Side-chain preferences of a nanobody against a Mogibacterium helix-turn-helix regulator

The surface covered by the binder, a 116-residue nanobody, joined two parts of a helix-turn-helix transcriptional regulator from Mogibacterium: a helical face near the start of the target sequence and a stretch, mostly loop, near its end. Both mixed charged and hydrophobic side chains. All structures were computed, and every binding effect should be read as a prediction drawn from them, not a measurement.

Target sequence: MGNLPHINVDATGKQLKRIRKEHNFSVQDIQRQIGLISAQAIYKWERGLALPSLDNIVILAKLYKVTLDDLLVIE

Starting nanobody: QVQLVESGGGLVRTGGSLRLSCAASGSISKIITFKWYRQAPGLQREWIATIYHSGRVLYASSVEGRFTGSRENEETVYLYLNNLEPEDTAVYYCEVIDLVTDKSYWGQGTQVTVSS

Residues were numbered sequentially along each chain, not by an antibody scheme. Each mutant was made from, and compared with, the best design so far, called the template. The nanobody's binding loops are termed CDR1, CDR2 and CDR3.

1. The mutant with leucine 58 to phenylalanine, in CDR2, was predicted to bind more strongly than the starting design. Both side chains lay against target Glu22 and His23, so the aromatic ring may simply have covered the same helical patch better. This mutant became the template.

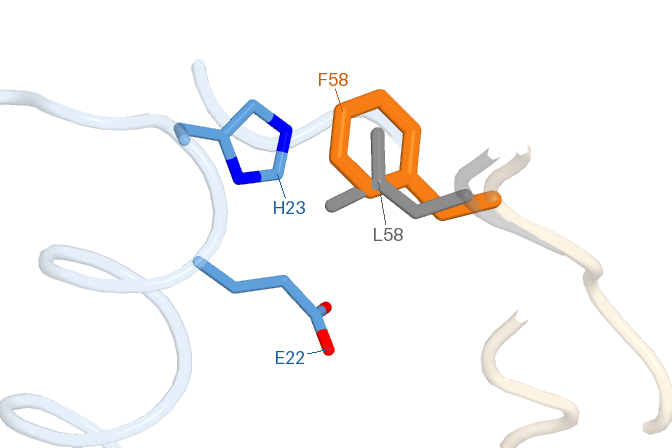
Leucine 58 to phenylalanine beside target Glu22 and His23, with the old side chain gray, the new one orange and target residues blue. Throughout, dashed lines are the polar contacts of just the one model drawn; the text counts only contacts that most of the models share.

2. The modelled complex bearing tyrosine 52 to phenylalanine, in CDR2, was likely far looser than the template's. Tyrosine had rested against target Ile19, Val66 and Asp70 and hydrogen-bonded to Glu22, whereas the mutant could not be placed reliably. Because only the hydroxyl was removed, that bond was probably important.

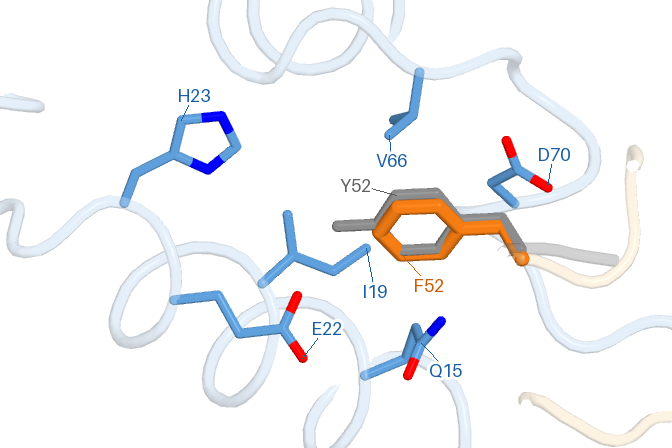
Tyrosine 52 to phenylalanine among target Ile19, Glu22, Val66 and Asp70.

3. Tyrosine 52 to arginine, placed in the template, shifted predicted binding very unfavorably. No dependable binding geometry emerged. Arginine could in principle pair with target Glu22 or Asp70, but its flexible, charged chain was presumably a poor substitute for a ring against Ile19 and Val66.

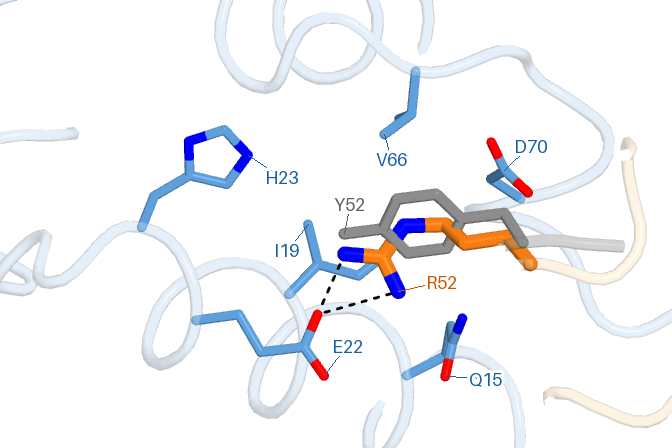
Tyrosine 52 to arginine among target Ile19, Glu22, Val66 and Asp70.

4. Valine 100 to isoleucine, in CDR3, was computed to be affinity-preserving. Either residue touched target Glu75, and the extra carbon found no new partner. Elsewhere, binder Arg56 lost its contact with target Thr67. The template was kept.

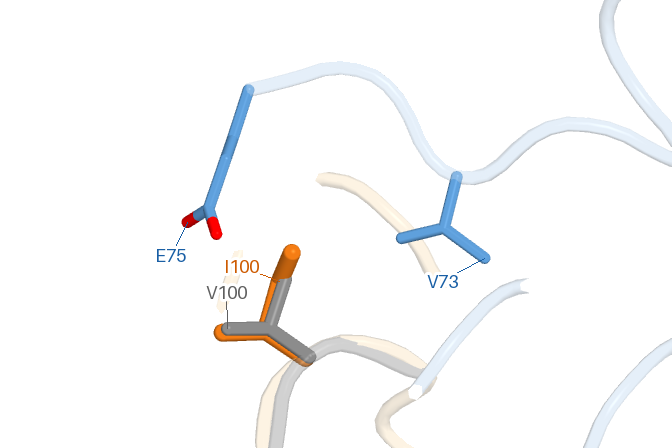
Valine 100 to isoleucine near target Val73 and Glu75.

5. According to the model, isoleucine 31 to valine, in CDR1, probably did not alter affinity. Both residues only grazed target Val73 and Ile74, so shortening the side chain apparently sacrificed little. The edit was not retained.

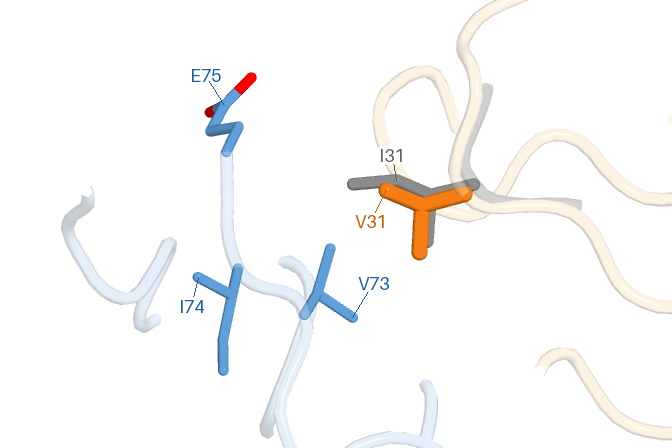
Isoleucine 31 to valine near target Val73, Ile74 and Glu75.

6. The serine 54 to arginine mutant, in CDR2, seemed in the model to bind far less strongly than the template. Serine had sat against target Thr67 and bonded to Asp70 through both side chain and backbone. Arginine lay against target Asp69 and Asp70 without forming a salt bridge, keeping only the backbone bond. Binder Ile31 gained contact with target Glu75, but binder His53 lost its backbone bond to target Asp70 and binder Arg56 left target Thr67, suggesting that the bulk disturbed the loop.

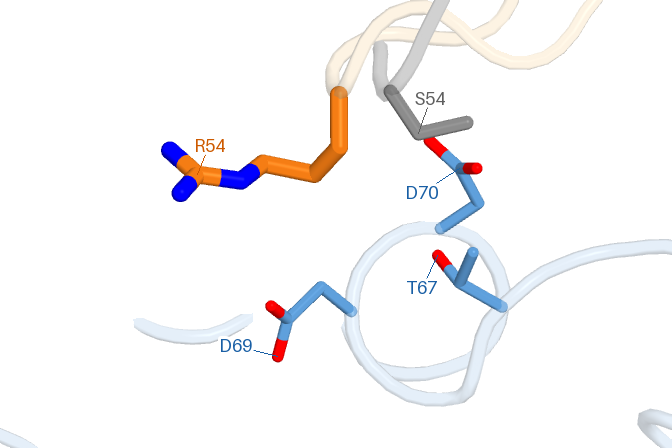
Serine 54 to arginine beside target Thr67, Asp69 and Asp70.

7. With arginine 56 to leucine, in CDR2, the predicted complex was about as tight as the template's. A hydrogen bond to the backbone of target Lys65 and contact with Thr67 gave way to hydrophobic contact with Val66, perhaps an even exchange. The template stood.

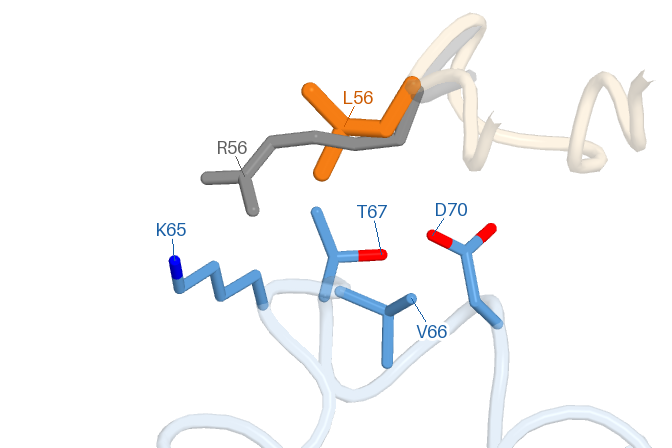
Arginine 56 to leucine beside target Lys65, Val66 and Thr67.

8. Introducing isoleucine 31 to arginine shifted predicted binding favorably. Where isoleucine had scarcely reached the surface, arginine formed a salt bridge with target Asp69, lay along Val73 and Ile74, and hydrogen-bonded to the Ile74 backbone. Binder His53 also gained a bond to target Asp69. Length and positive charge appeared to suit this acidic spot, and the mutant, carrying Arg31 and Phe58, became the template.

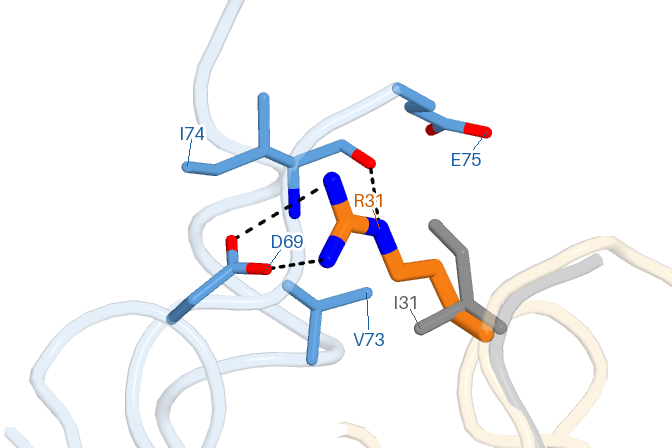
Isoleucine 31 to arginine near target Asp69, Val73 and Ile74.

9. Phenylalanine 58 to tryptophan was predicted to be affinity-preserving. The larger ring met the same target residues, Glu22 and His23, suggesting that one ring already covered the useful surface. The template retained phenylalanine.

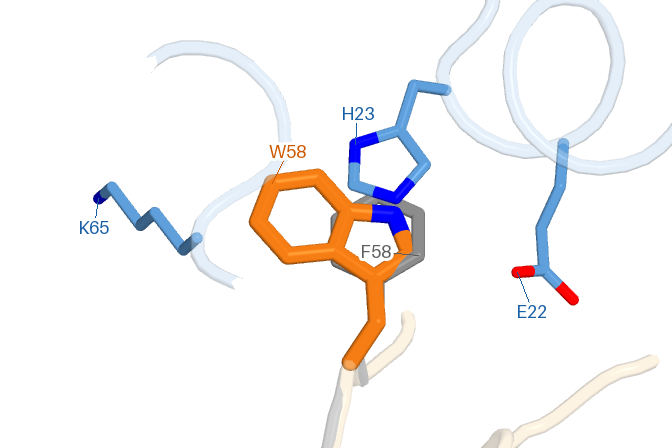
Phenylalanine 58 to tryptophan beside target Glu22, His23 and Lys65.

10. Per the model, tyrosine 52 to arginine, now tried alongside binder Arg31, probably lowered affinity greatly. Again no credible arrangement replaced the tyrosine's contacts with target Ile19, Glu22, Val66 and Asp70. The added CDR1 interactions evidently could not compensate.

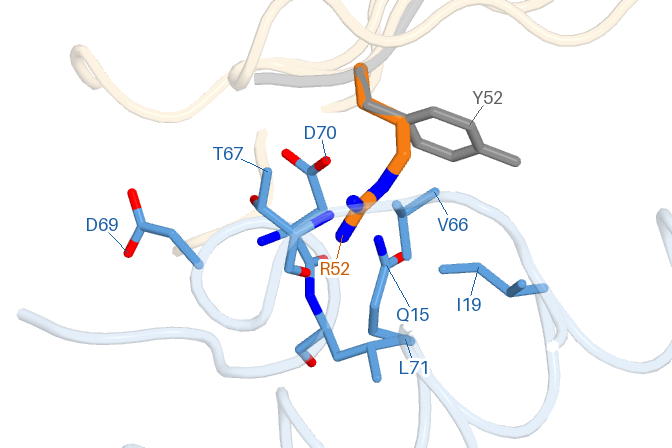
Tyrosine 52 to arginine, with the mutant laid onto the earlier design's pose near target Ile19, Val66 and Asp70.

11. The serine 54 to glycine mutant was expected to bind less strongly than the template. Glycine kept the backbone bond to target Asp70 but lost the side-chain bond and the contact with Thr67. Binder His53 also lost its backbone bond to target Asp70, while binder Arg56 gained contact with target Val66. Smallness alone thus seemed insufficient without the hydroxyl.

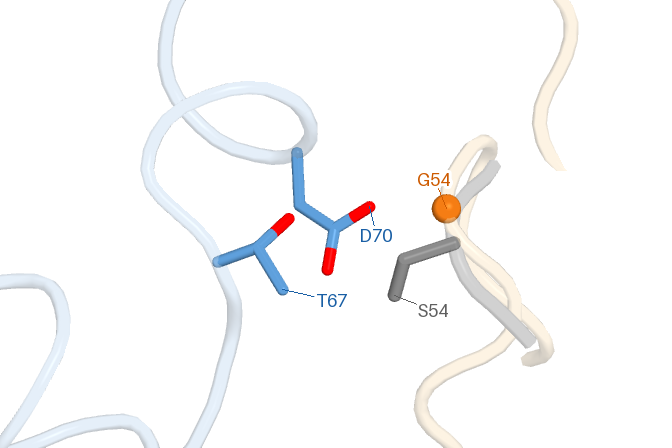
Serine 54 to glycine beside target Thr67 and Asp70.

12. The computed complex bearing serine 54 to histidine was likely much looser than the template's. Histidine preserved contact with target Thr67 and the backbone bond to Asp70, but not the side-chain bond. Binder Arg31 left target Val73, and binder His53 lost its bond to target Asp69. Like arginine, histidine may have added crowding to the cost of losing the hydroxyl.

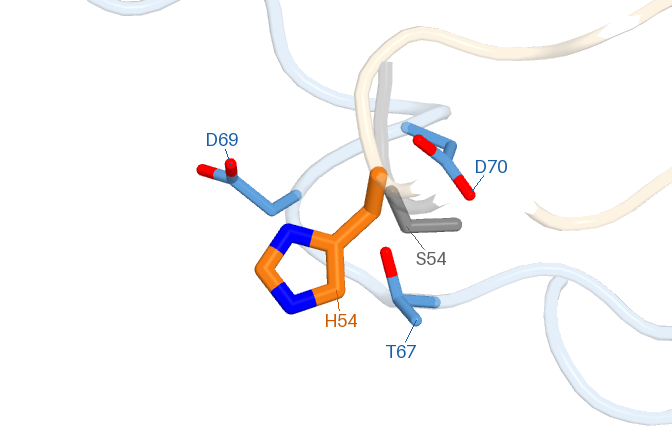
Serine 54 to histidine beside target Thr67, Asp69 and Asp70.

13. Phenylalanine 58 to lysine, placed in the template, shifted modelled binding unfavorably. Lysine exchanged the ring's packing against target Glu22 and His23 for hydrogen bonds to His23 and the Tyr64 backbone, plus contact with Lys65. Binder Arg56 gained contact with target Lys65 and Val66, but binder Trp47 and Thr50 both lost their hold on target Glu22. Uncovering that glutamate plausibly outweighed the new bonds.

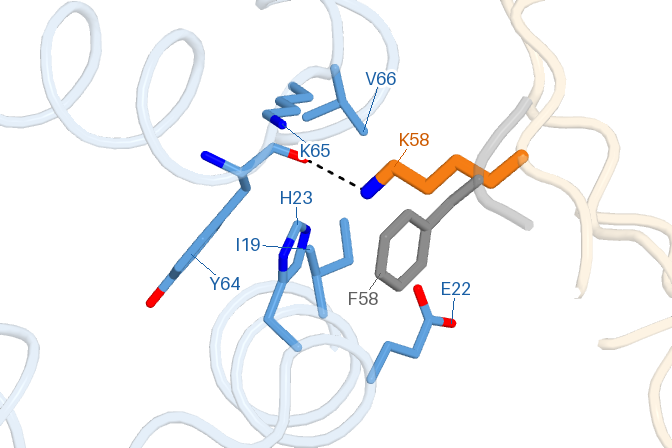
Phenylalanine 58 to lysine near target Glu22, His23, Tyr64 and Lys65.

14. The double mutant of arginine 31 to tyrosine and, in CDR3, leucine 99 to phenylalanine was predicted to be strongly affinity-lowering. Tyrosine kept only contact with target Ile74, forfeiting the Asp69 salt bridge, and binder His53 lost its bond to the same aspartate. Phenylalanine retained leucine's contacts with target Gln15 and Val73 and added Arg18. The visible losses centred on binder position 31, but neither edit was tested alone.

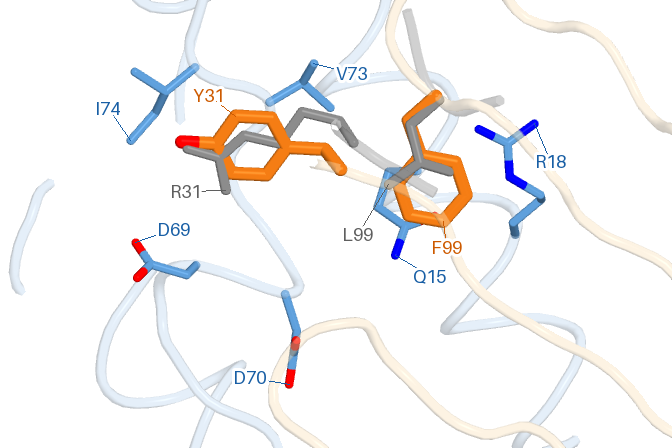
Arginine 31 to tyrosine and leucine 99 to phenylalanine, with target Gln15, Arg18, Asp69, Val73 and Ile74.

15. By the model's estimate, tyrosine 52 to histidine probably reduced affinity sharply. The mutant's position on the target was uncertain. Although aromatic and able to hydrogen-bond, histidine may have been too short to reach target Glu22 while resting against Ile19 and Val66 as tyrosine had.

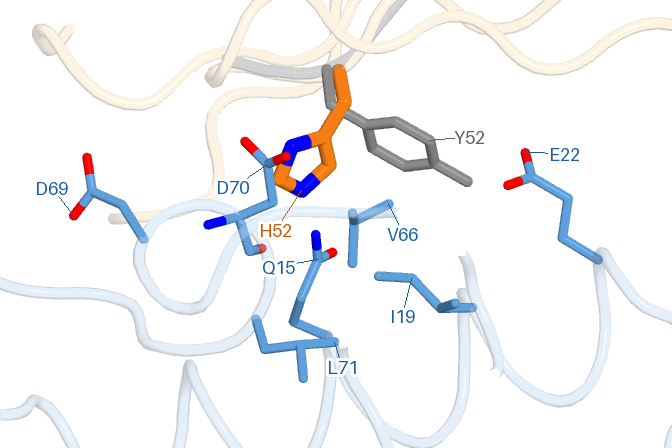
Tyrosine 52 to histidine, with the mutant laid onto the earlier design's pose near target Ile19, Glu22 and Val66.

16. The aspartate 102 to tyrosine mutant, in CDR3, appeared in the prediction to bind far less strongly than the template. Aspartate had formed salt bridges with target Lys14 and Arg18. Tyrosine touched target Ala11, Lys14, Gln15 and Val73 and hydrogen-bonded to Gln15 and Arg18, but offered no charge. Binder Arg31 also lost its packing against target Val73 and Ile74, as did binder Arg56 against target Thr67. Broader local contact apparently could not repay these losses.

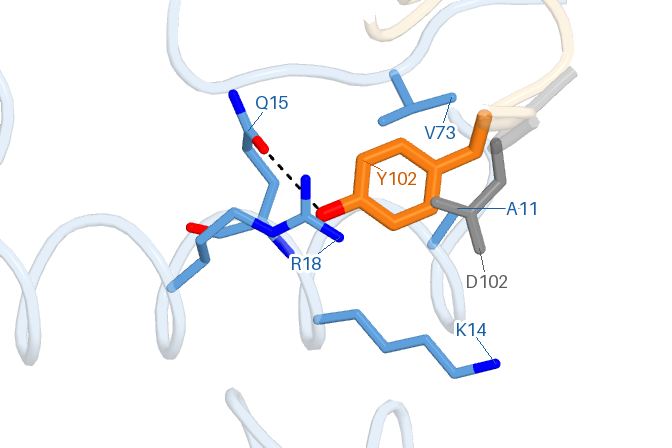
Aspartate 102 to tyrosine, with the old binder laid onto the new pose near target Lys14, Gln15 and Arg18.

17. With arginine 31 to alanine, the modelled complex was likely looser than the template's. Alanine merely brushed target Val73, losing the Asp69 salt bridge and the Ile74 contacts, and binder His53 no longer bonded to target Asp69. This supported the inference that reach and charge mattered here, and arginine stayed.

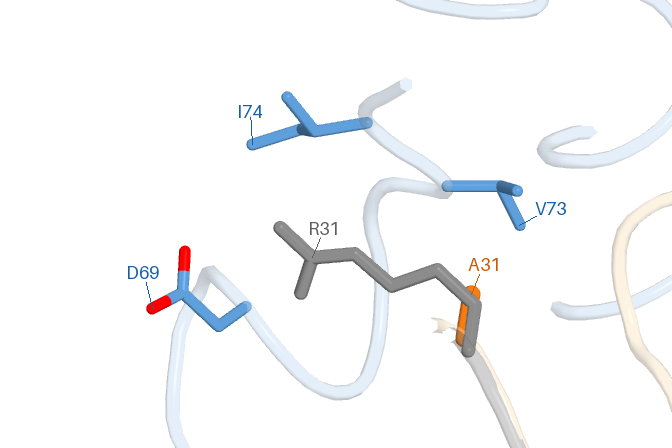
Arginine 31 to alanine near target Asp69, Val73 and Ile74.

18. Arginine 56 to serine and leucine 99 to glutamate, placed together in the template, shifted predicted binding favorably. Serine traded target Lys65 and Thr67 for contact with Val66 and a hydrogen bond to Asp70. Glutamate kept leucine's contacts with target Gln15 and Val73 and added a bond to Gln15. Binder Tyr52 and Ser54 gained bonds to target His23 and Thr67, respectively, while binder Arg31 left target Ile74 for the Leu72 backbone and binder Asp102 lost its salt bridge to target Lys14. The richer hydrogen bonding may explain the gain, though neither edit could be credited separately. Both entered the template.

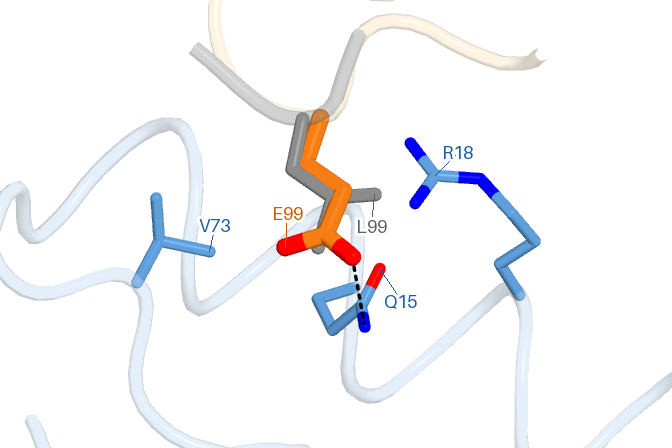
Leucine 99 to glutamate near target Gln15, Arg18 and Val73.

19. Tyrosine 52 to lysine was computed to be strongly affinity-lowering. The template's tyrosine now bonded to both target Glu22 and His23 while lying against Ile19, Val66 and Asp70. Lysine yielded no trustworthy placement, again suggesting that positive charge could not replace a hydroxyl-bearing ring.

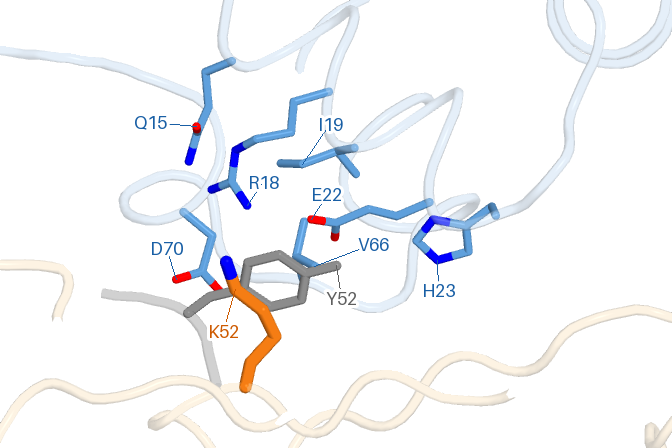
Tyrosine 52 to lysine among target Ile19, Glu22, His23, Val66 and Asp70.

The best design overall was mutant 18, which combined isoleucine 31 to arginine, arginine 56 to serine, leucine 58 to phenylalanine and leucine 99 to glutamate. It was predicted to bind far better than the starting nanobody, and its interface was modelled with confidence.

Final sequence: QVQLVESGGGLVRTGGSLRLSCAASGSISKRITFKWYRQAPGLQREWIATIYHSGSVFYASSVEGRFTGSRENEETVYLYLNNLEPEDTAVYYCEVIDEVTDKSYWGQGTQVTVSS

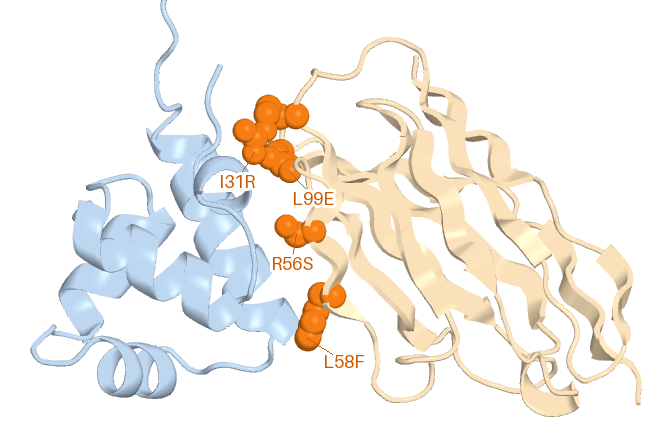
The whole final complex, with the target pale blue, the binder pale orange and side chains that differ from the start as orange spheres.

The predictions favored a binder anchored through CDR2 on target Glu22 and Asp70. Binder position 52 called for tyrosine, seemingly for both ring and hydroxyl, and position 54 for a small hydrogen-bonding serine. Position 58 preferred an aromatic ring over target Glu22 and His23, with phenylalanine sufficient. Binder Lys35 and Thr50 also engaged target Glu22, and binder Ile97 met target Arg18, but these were never varied.

Around this core, the predictions favored complementary charges: binder Arg31 facing target Asp69, and binder Asp102 facing target Arg18. Binder Ser56 and Glu99 were favored as a pair, while position 100 accepted valine or isoleucine. The models argued against replacing binder Tyr52, enlarging or removing the side chain at 54, putting lysine at 58, or giving up the salt bridges at 31 and 102, even in exchange for more numerous contacts.